Client: The target is an ABC transporter permease from Pseudorhodoferax: MHGWRACILALAVWALAGGASAHALRHEVRVGEAVVVSLHFTDGEPFAFERYELFRGKGTEPVQSGLTDAQGRLVLLPGAAGAAEGWRLRAFSVDGHGIDTALAFALHDNAAPAPPPAEPGWARVALGAGLILGLGALAKRLLRSRRA

My starting minibinder is: MAEEWNELGLELIEAYLEDDELYLLLRDKNGDEIELRYKEEDGKWFLFVDPNVEYDEEGNEIEVEINPQFTKKEMEKAFAYAKRLYEELKREQR

Here is the predicted structure of the unmutated complex.
């Protein structure tokens, strides 16, 4: 009897520790590739502190939402889930100005499928820079051609 | 109504209501088409623009520059024009 109760207590502590660890998060810093989206009017005035929503592919629920920063920027971490379907961005100013567009870019970070969170991204960025620029330029051509 | 868009250098090509949303097709001075949608979301009206999107890479970042192809003041005028056009088309729909 005594050993089985200790095993149950150990399992319960492990389960509680897992849950408590989620609520009492240890902070973690990761360096990696990101997409920085800057929203501004043609006169250079930023969409500062404006609400945005990001969607995957045909999804109807945003997978990311928030406010742009003082320079009209937001950051998205594309991850594996967004790479195949692309992204859609909606932005909503308090003055009733809206932006609704697809974002098409290809990241080649499949070089390590699920790279470790602690891995520095700069070495992979150096190798991927030419590829990303080439794919981005092509996607931009295709997207503008289809949108125009 | 269509003359207001000319102040922005735009030609109104098509406007219609569908599902209580206003859909607009405009053409700029370069002949490029611009799509706008005037719709209500969460009790507030928005003019949605299909913006210009540019991609660039710098360091460890991919930069995406997005602009609605308007200055802020032009966008305010476009919003006002869309609102008036929506209200006119709603009255005609009755």
């Amino acid at each position: 009897m005594h050993g089985w109760r200790a095993c149950i207590l150990a399992l319960a502590v492990w389960a509680l520790a897992g849950g408590a660890s989620a609520h009492a998060l240890r902070h973690e810093v990761r360096v990696g590739e990101a997409v920085v989206v800057s929203l501004h009017f043609t006169d250079g005035e930023p969409f500062a502190f404006e609400r945005y929503e990001l969607f995957r592919g045909k999804g109807t629920e945003p997978v990311q939402s928030g406010l742009t920063d003082a320079q009209g920027r937001l950051v998205l971490l594309p991850g594996a889930a967004g790479a195949a379907e692309g992204w859609r961005l909606r932005a909503f100013s308090v003055d009733g100005h809206g932006i609704d567009t697809a974002l098409a870019f290809a990241l080649h970070d499949n070089a390590a499928p699920a790279p470790p969170p602690a891995e520095p991204g700069w070495a992979r960025v150096a190798l991927g820079a030419g590829l990303i620029l080439g794919l981005g330029a092509l996607a931009k051509r295709l997207l503008r051609s289809r949108r125009a | 109504m269509a003359e207001e868009w000319n102040e922005l250098g735009l030609e109104l090509i098509e406007a219609y209501l569908e599902d209580d949303e206003l859909y607009l097709l405009l053409r700029d001075k370069n002949g490029d088409e611009i799509e706008l949608r005037y719709k209500e979301e969460d009790g507030k009206w928005f003019l949605f623009v299909d913006p210009n999107v540019e991609y660039d890479e710098e360091g460890n970042e991919i930069e995406v520059e997005i602009n609605p192809q308007f200055t802020k003041k032009e966008m305010e005028k476009a919003f006002a024009y869309a609102k008036r056009l929506y209200e006119e088309l709603k009255r005609e729909q009755r």

Consultant: All structures and outcomes here are computed predictions, not measurements.

Client: Is T71V in my binder an edit I'd regret ordering?

Consultant: Probably; predicted binding gets far worse. Loop residue T71 touches target D43, and its backbone hydrogen-bonds to target T42. With valine, no reliable pose emerges. Swapping a hydroxyl for a methyl may not suit these polar neighbours.

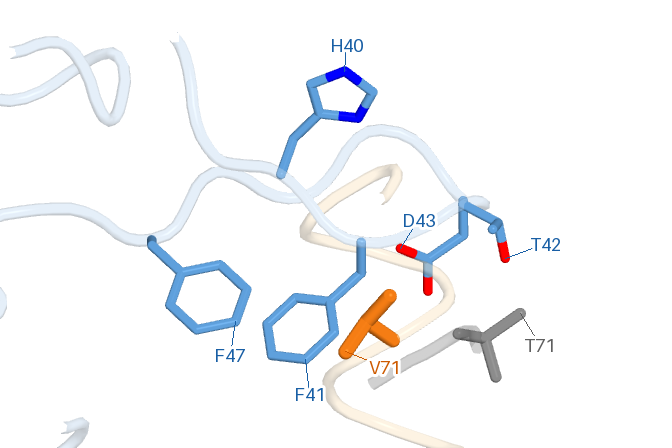
T71V near target T42 and D43, with the old side chain gray, the new one orange and target residues blue. Each close-up shows one of several predicted models, with close polar atoms joined by dashes; the text goes by what most predictions agree on, which may be fewer bonds.

Client: Characterise the effect of E57M with I66S.

Consultant: Very unfavourable: predicted binding suffers, and placement becomes uncertain. Both edits lie in loops. E57 has no stable contact, whereas I66 rests against target V37 and I99. Losing that hydrophobic side chain is the likelier cause, though neither edit is isolated.

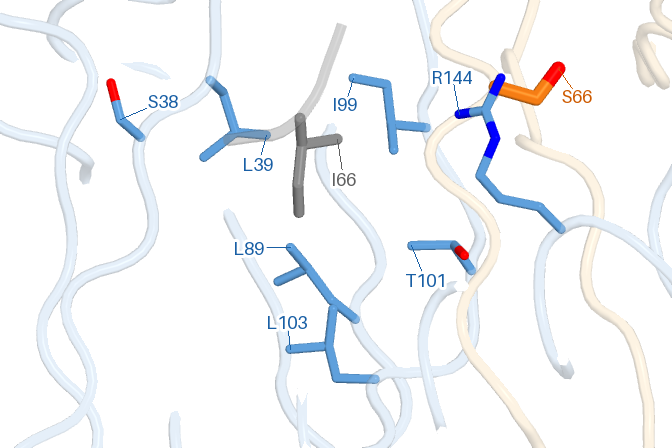
I66S near target L39, L89 and I99.

Client: Where does T71S stand relative to the parent?

Consultant: Ahead in predicted binding, so it becomes the parent. Serine keeps the same contacts with target T42 and D43, which leaves the gain unexplained. Given the valine result, a small, hydroxyl-bearing residue seems to fit here.

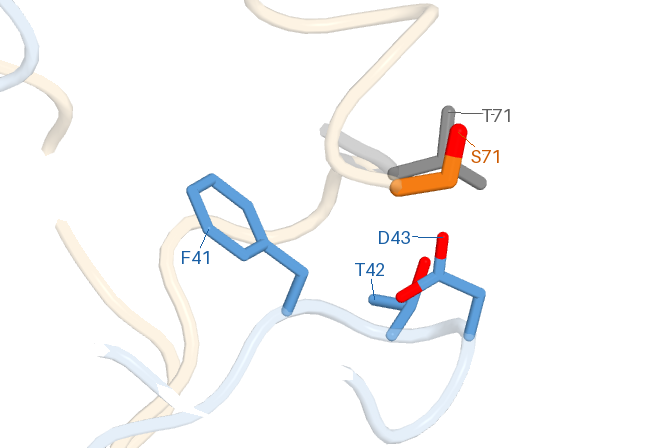
T71S beside target F41, T42 and D43.

Client: Does the binder bind better with K44R and W45M?

Consultant: No, it is predicted to be worse. On strand 4, arginine keeps lysine's hydrogen bond to the backbone of target V94 but loses its packing there. Methionine, like tryptophan, only grazes target G96. The binder shifts, and its V64 and I66 leave target V37. Either edit could be responsible.

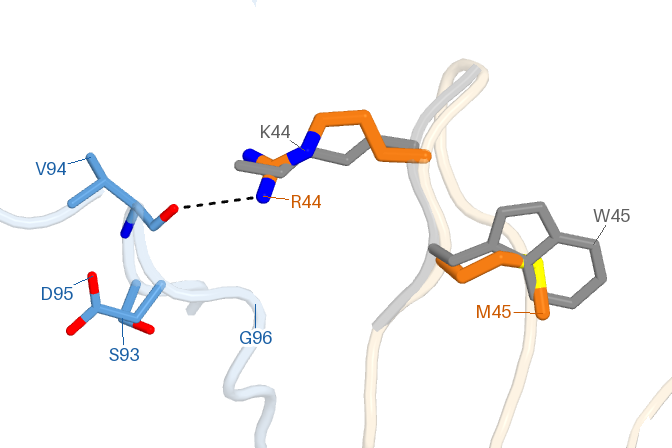
K44R and W45M near target V94 and G96.

Client: Would I regret ordering P68L?

Consultant: Not really; predicted binding is about unchanged, and the parent stays. In this loop, leucine covers target F41, F47 and I99 as proline does, and adds backbone pairing with target H40. Binder F70, S71 and K72 lose backbone hydrogen bonds, perhaps cancelling the gain.

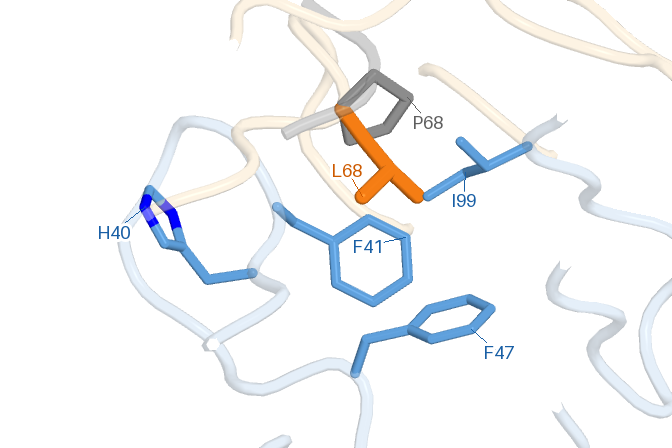
P68L among target H40, F41, F47 and I99.

Client: How would you characterise E61P?

Consultant: Unfavourable: modelled binding suffers. The loop glutamate only brushes the target, while proline settles against its hydrophobic V35, V37, L103 and F105. But the pose moves, breaking the salt bridge from binder R37 to target D100 and lifting binder Y55 off target F105. Those losses may outweigh the new packing.

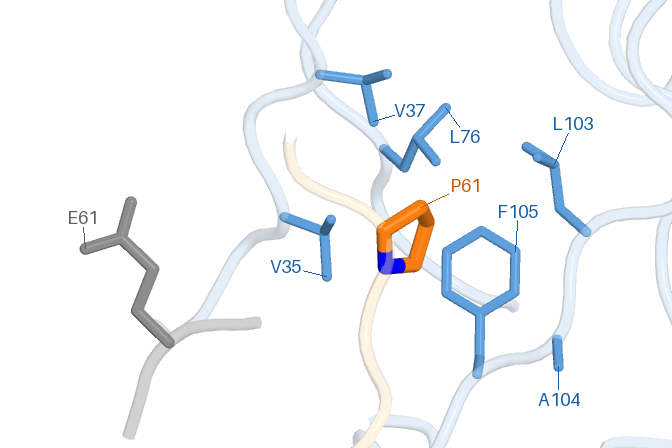
E61P near target V35, V37, L103 and F105.

Client: Where do L47F, F48Y, V53Q and E65D together stand?

Consultant: Far behind the parent in predicted binding, without a dependable pose. In the parent, strand 4's L47 pairs with the backbone of target G96 and G98, and F48 lies against target F92 and I99. V53 skims target T101, and E65 hydrogen-bonds to target H40. Tyrosine's hydroxyl might crowd the site, or aspartate fall short, but the effects can't be separated.

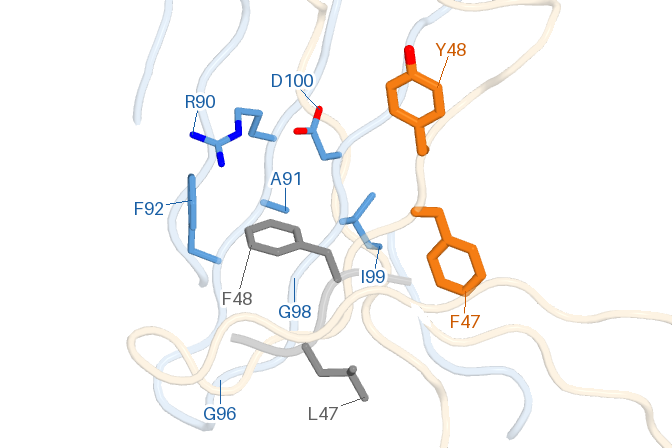
F48Y and L47F near target F92, G96, G98 and I99.

Client: Is binding better with D42S, E63A, V64I and M75F?

Consultant: Yes, it is predicted to be better, and this becomes the parent. The pose shifts. On strand 6, I64 keeps valine's contact with target V37 and adds L39, while its backbone pairing moves from target V36 and S38 to S38 and H40. On helix 2, F75 meets target G96 and H97, where methionine met F41 and H97. S42 and A63 make only glancing contact. Fuller hydrophobic packing may help, but no single edit can take the credit.

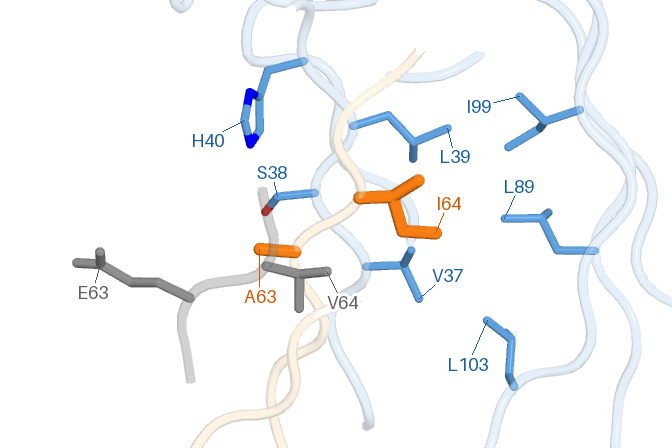
V64I and E63A near target V37, S38, L39 and H40.

Client: Is V49P an order I'd regret?

Consultant: Probably; predicted binding is far worse, with no trustworthy pose. Just past strand 4, V49 forms a backbone hydrogen bond with target G98. Proline lacks an amide hydrogen and restricts the backbone, so it likely disrupts that pairing.

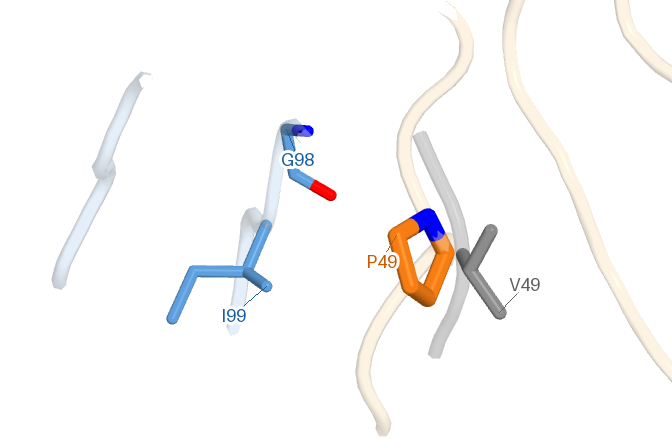
V49P beside target G98 and I99.

Client: Characterise K39A, E41D, Y55K and A63G together.

Consultant: Strongly unfavourable for predicted binding; no convincing complex forms. Removing K39 should ease repulsion from target R90, but shortening E41, also on strand 3, risks its salt bridge to that arginine. Y55K removes a ring that contacts target A104, and glycine may loosen strand 6. The culprit is unresolved.

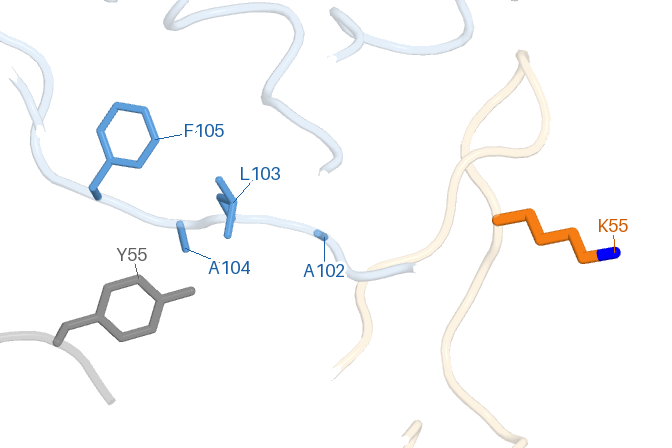
Y55K near target L103, A104 and F105.

Client: Where does E76K stand?

Consultant: About level in predicted binding, so the parent stays. Neither residue at this helix 2 position holds a lasting target contact, which may be why reversing the charge matters little.

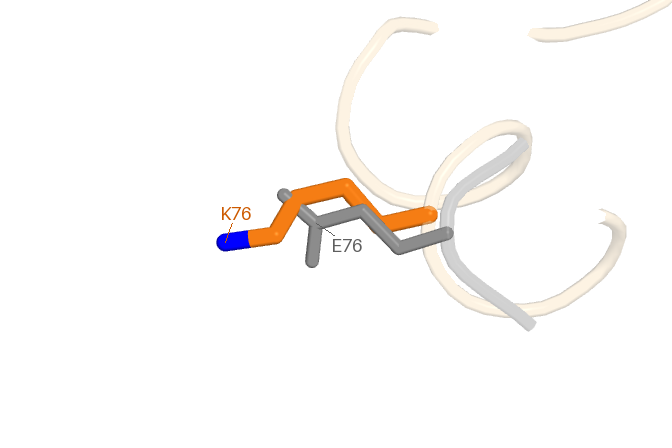
E76K, with no target residue close enough to draw.

Client: Does I62N improve binding?

Consultant: No, the prediction is far worse, and the pose is unresolved. On strand 6, I62 nestles against target V35, V37, L103 and F105 and pairs with the backbone of target V36 and S38. Polar asparagine is probably a poor match for that greasy patch.

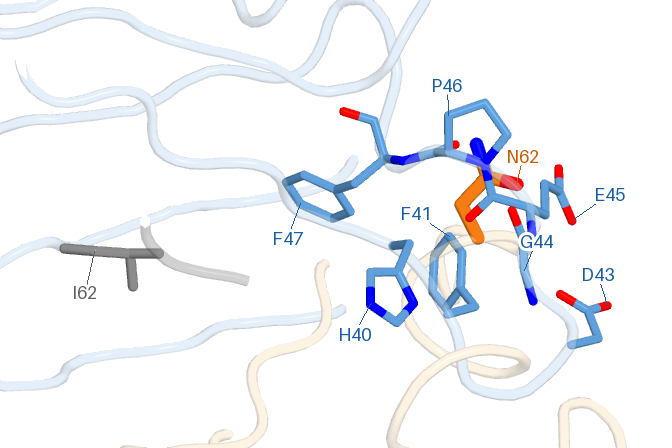
I62N overlaid on the parent's pose, with target H40, F41 and F47.

Client: Would I regret E41S, L47Y, A63F and I64L?

Consultant: Probably; predicted binding falls sharply, and no pose is credible. Serine cannot keep E41's salt bridge to target R90. The other edits fall on the strands that pair with the target, adding bulky rings and reshaping I64's fit against target V37 and L39. Any could contribute.

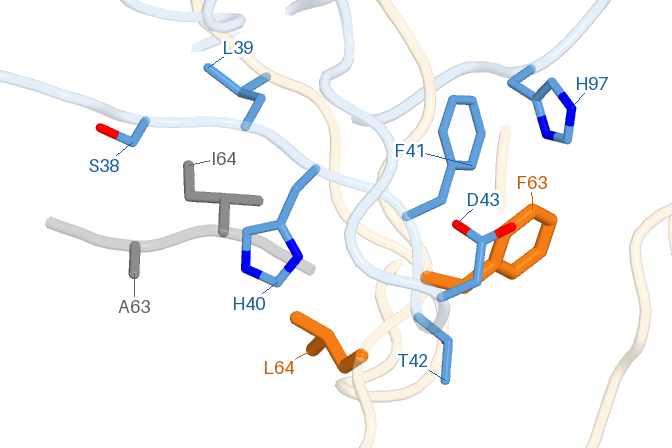
I64L and A63F near target S38, L39 and H40.

Client: What is the effect of K44R with E61P?

Consultant: Favourable: predicted binding improves, making this the parent. Lysine hardly reaches target V94 in the previous design; arginine lies against it and hydrogen-bonds to its backbone. Proline turns a faint touch on target V36 into packing with V35, V37 and F105, though binder N60 and I62 lose their pairing with V36. Both edits appeared in losing designs, but here the R37 salt bridge to target D100 survives and W45 remains. Their value seems to depend on context.

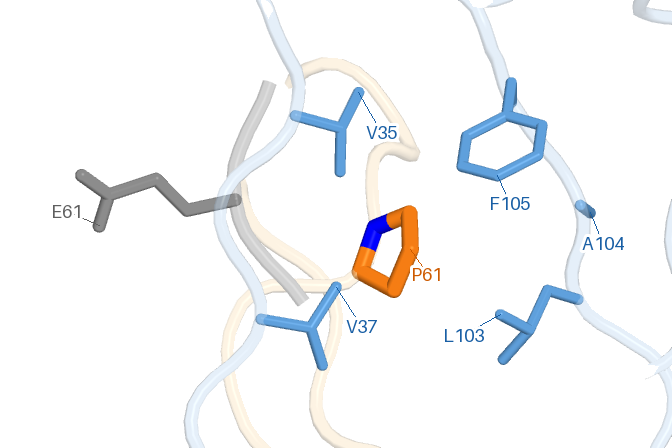
E61P near target V35, V37 and F105.

Client: Where does Y55M stand?

Consultant: Far behind in predicted binding. On strand 5, tyrosine leans on target A104 and hydrogen-bonds to its backbone. Methionine keeps neither contact, and binder V53 loses target L103. Tyrosine's ring and hydroxyl probably secure this edge.

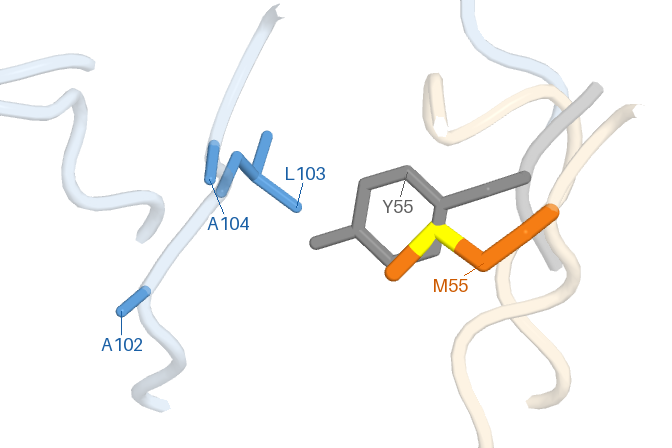
Y55M near target A102, L103 and A104.

Client: Which design is best overall?

Consultant: The one carrying D42S, K44R, E61P, E63A, V64I, T71S and M75F. It has a confidently modelled interface and is predicted to bind far better than the start: MAEEWNELGLELIEAYLEDDELYLLLRDKNGDEIELRYKEESGRWFLFVDPNVEYDEEGNPIAIEINPQFSKKEFEKAFAYAKRLYEELKREQR

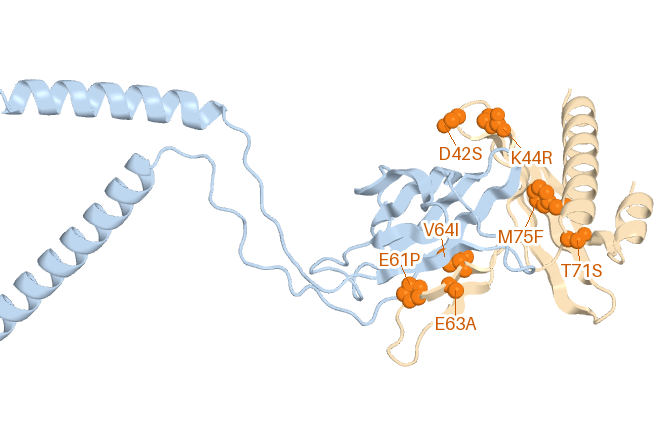
The final complex, with the target pale blue, the binder pale orange and side chains changed from the start as orange spheres.

Client: What does this target want from a binder?

Consultant: The predictions favor backbone pairing along two stretches: binder L47 and V49 with target G96 and G98, and binder I62, I64 and I66 with target S38 and H40. Hydrophobic side chains support this: F46 and F48 on target F92, P61 and I64 around target V37, I66 against target F41 and I99, and F75 over target G96 and H97.

Around that core, they favor tyrosine at binder position 55, serine at 71, and R37 and E41 opposite target D100 and R90. R44 and P61 help as a pair in the later background, while positions 68 and 76 tolerate the edits tried. Avoid proline at 49, asparagine at 62, methionine at 55 and valine at 71, and be wary of making 66 small and polar.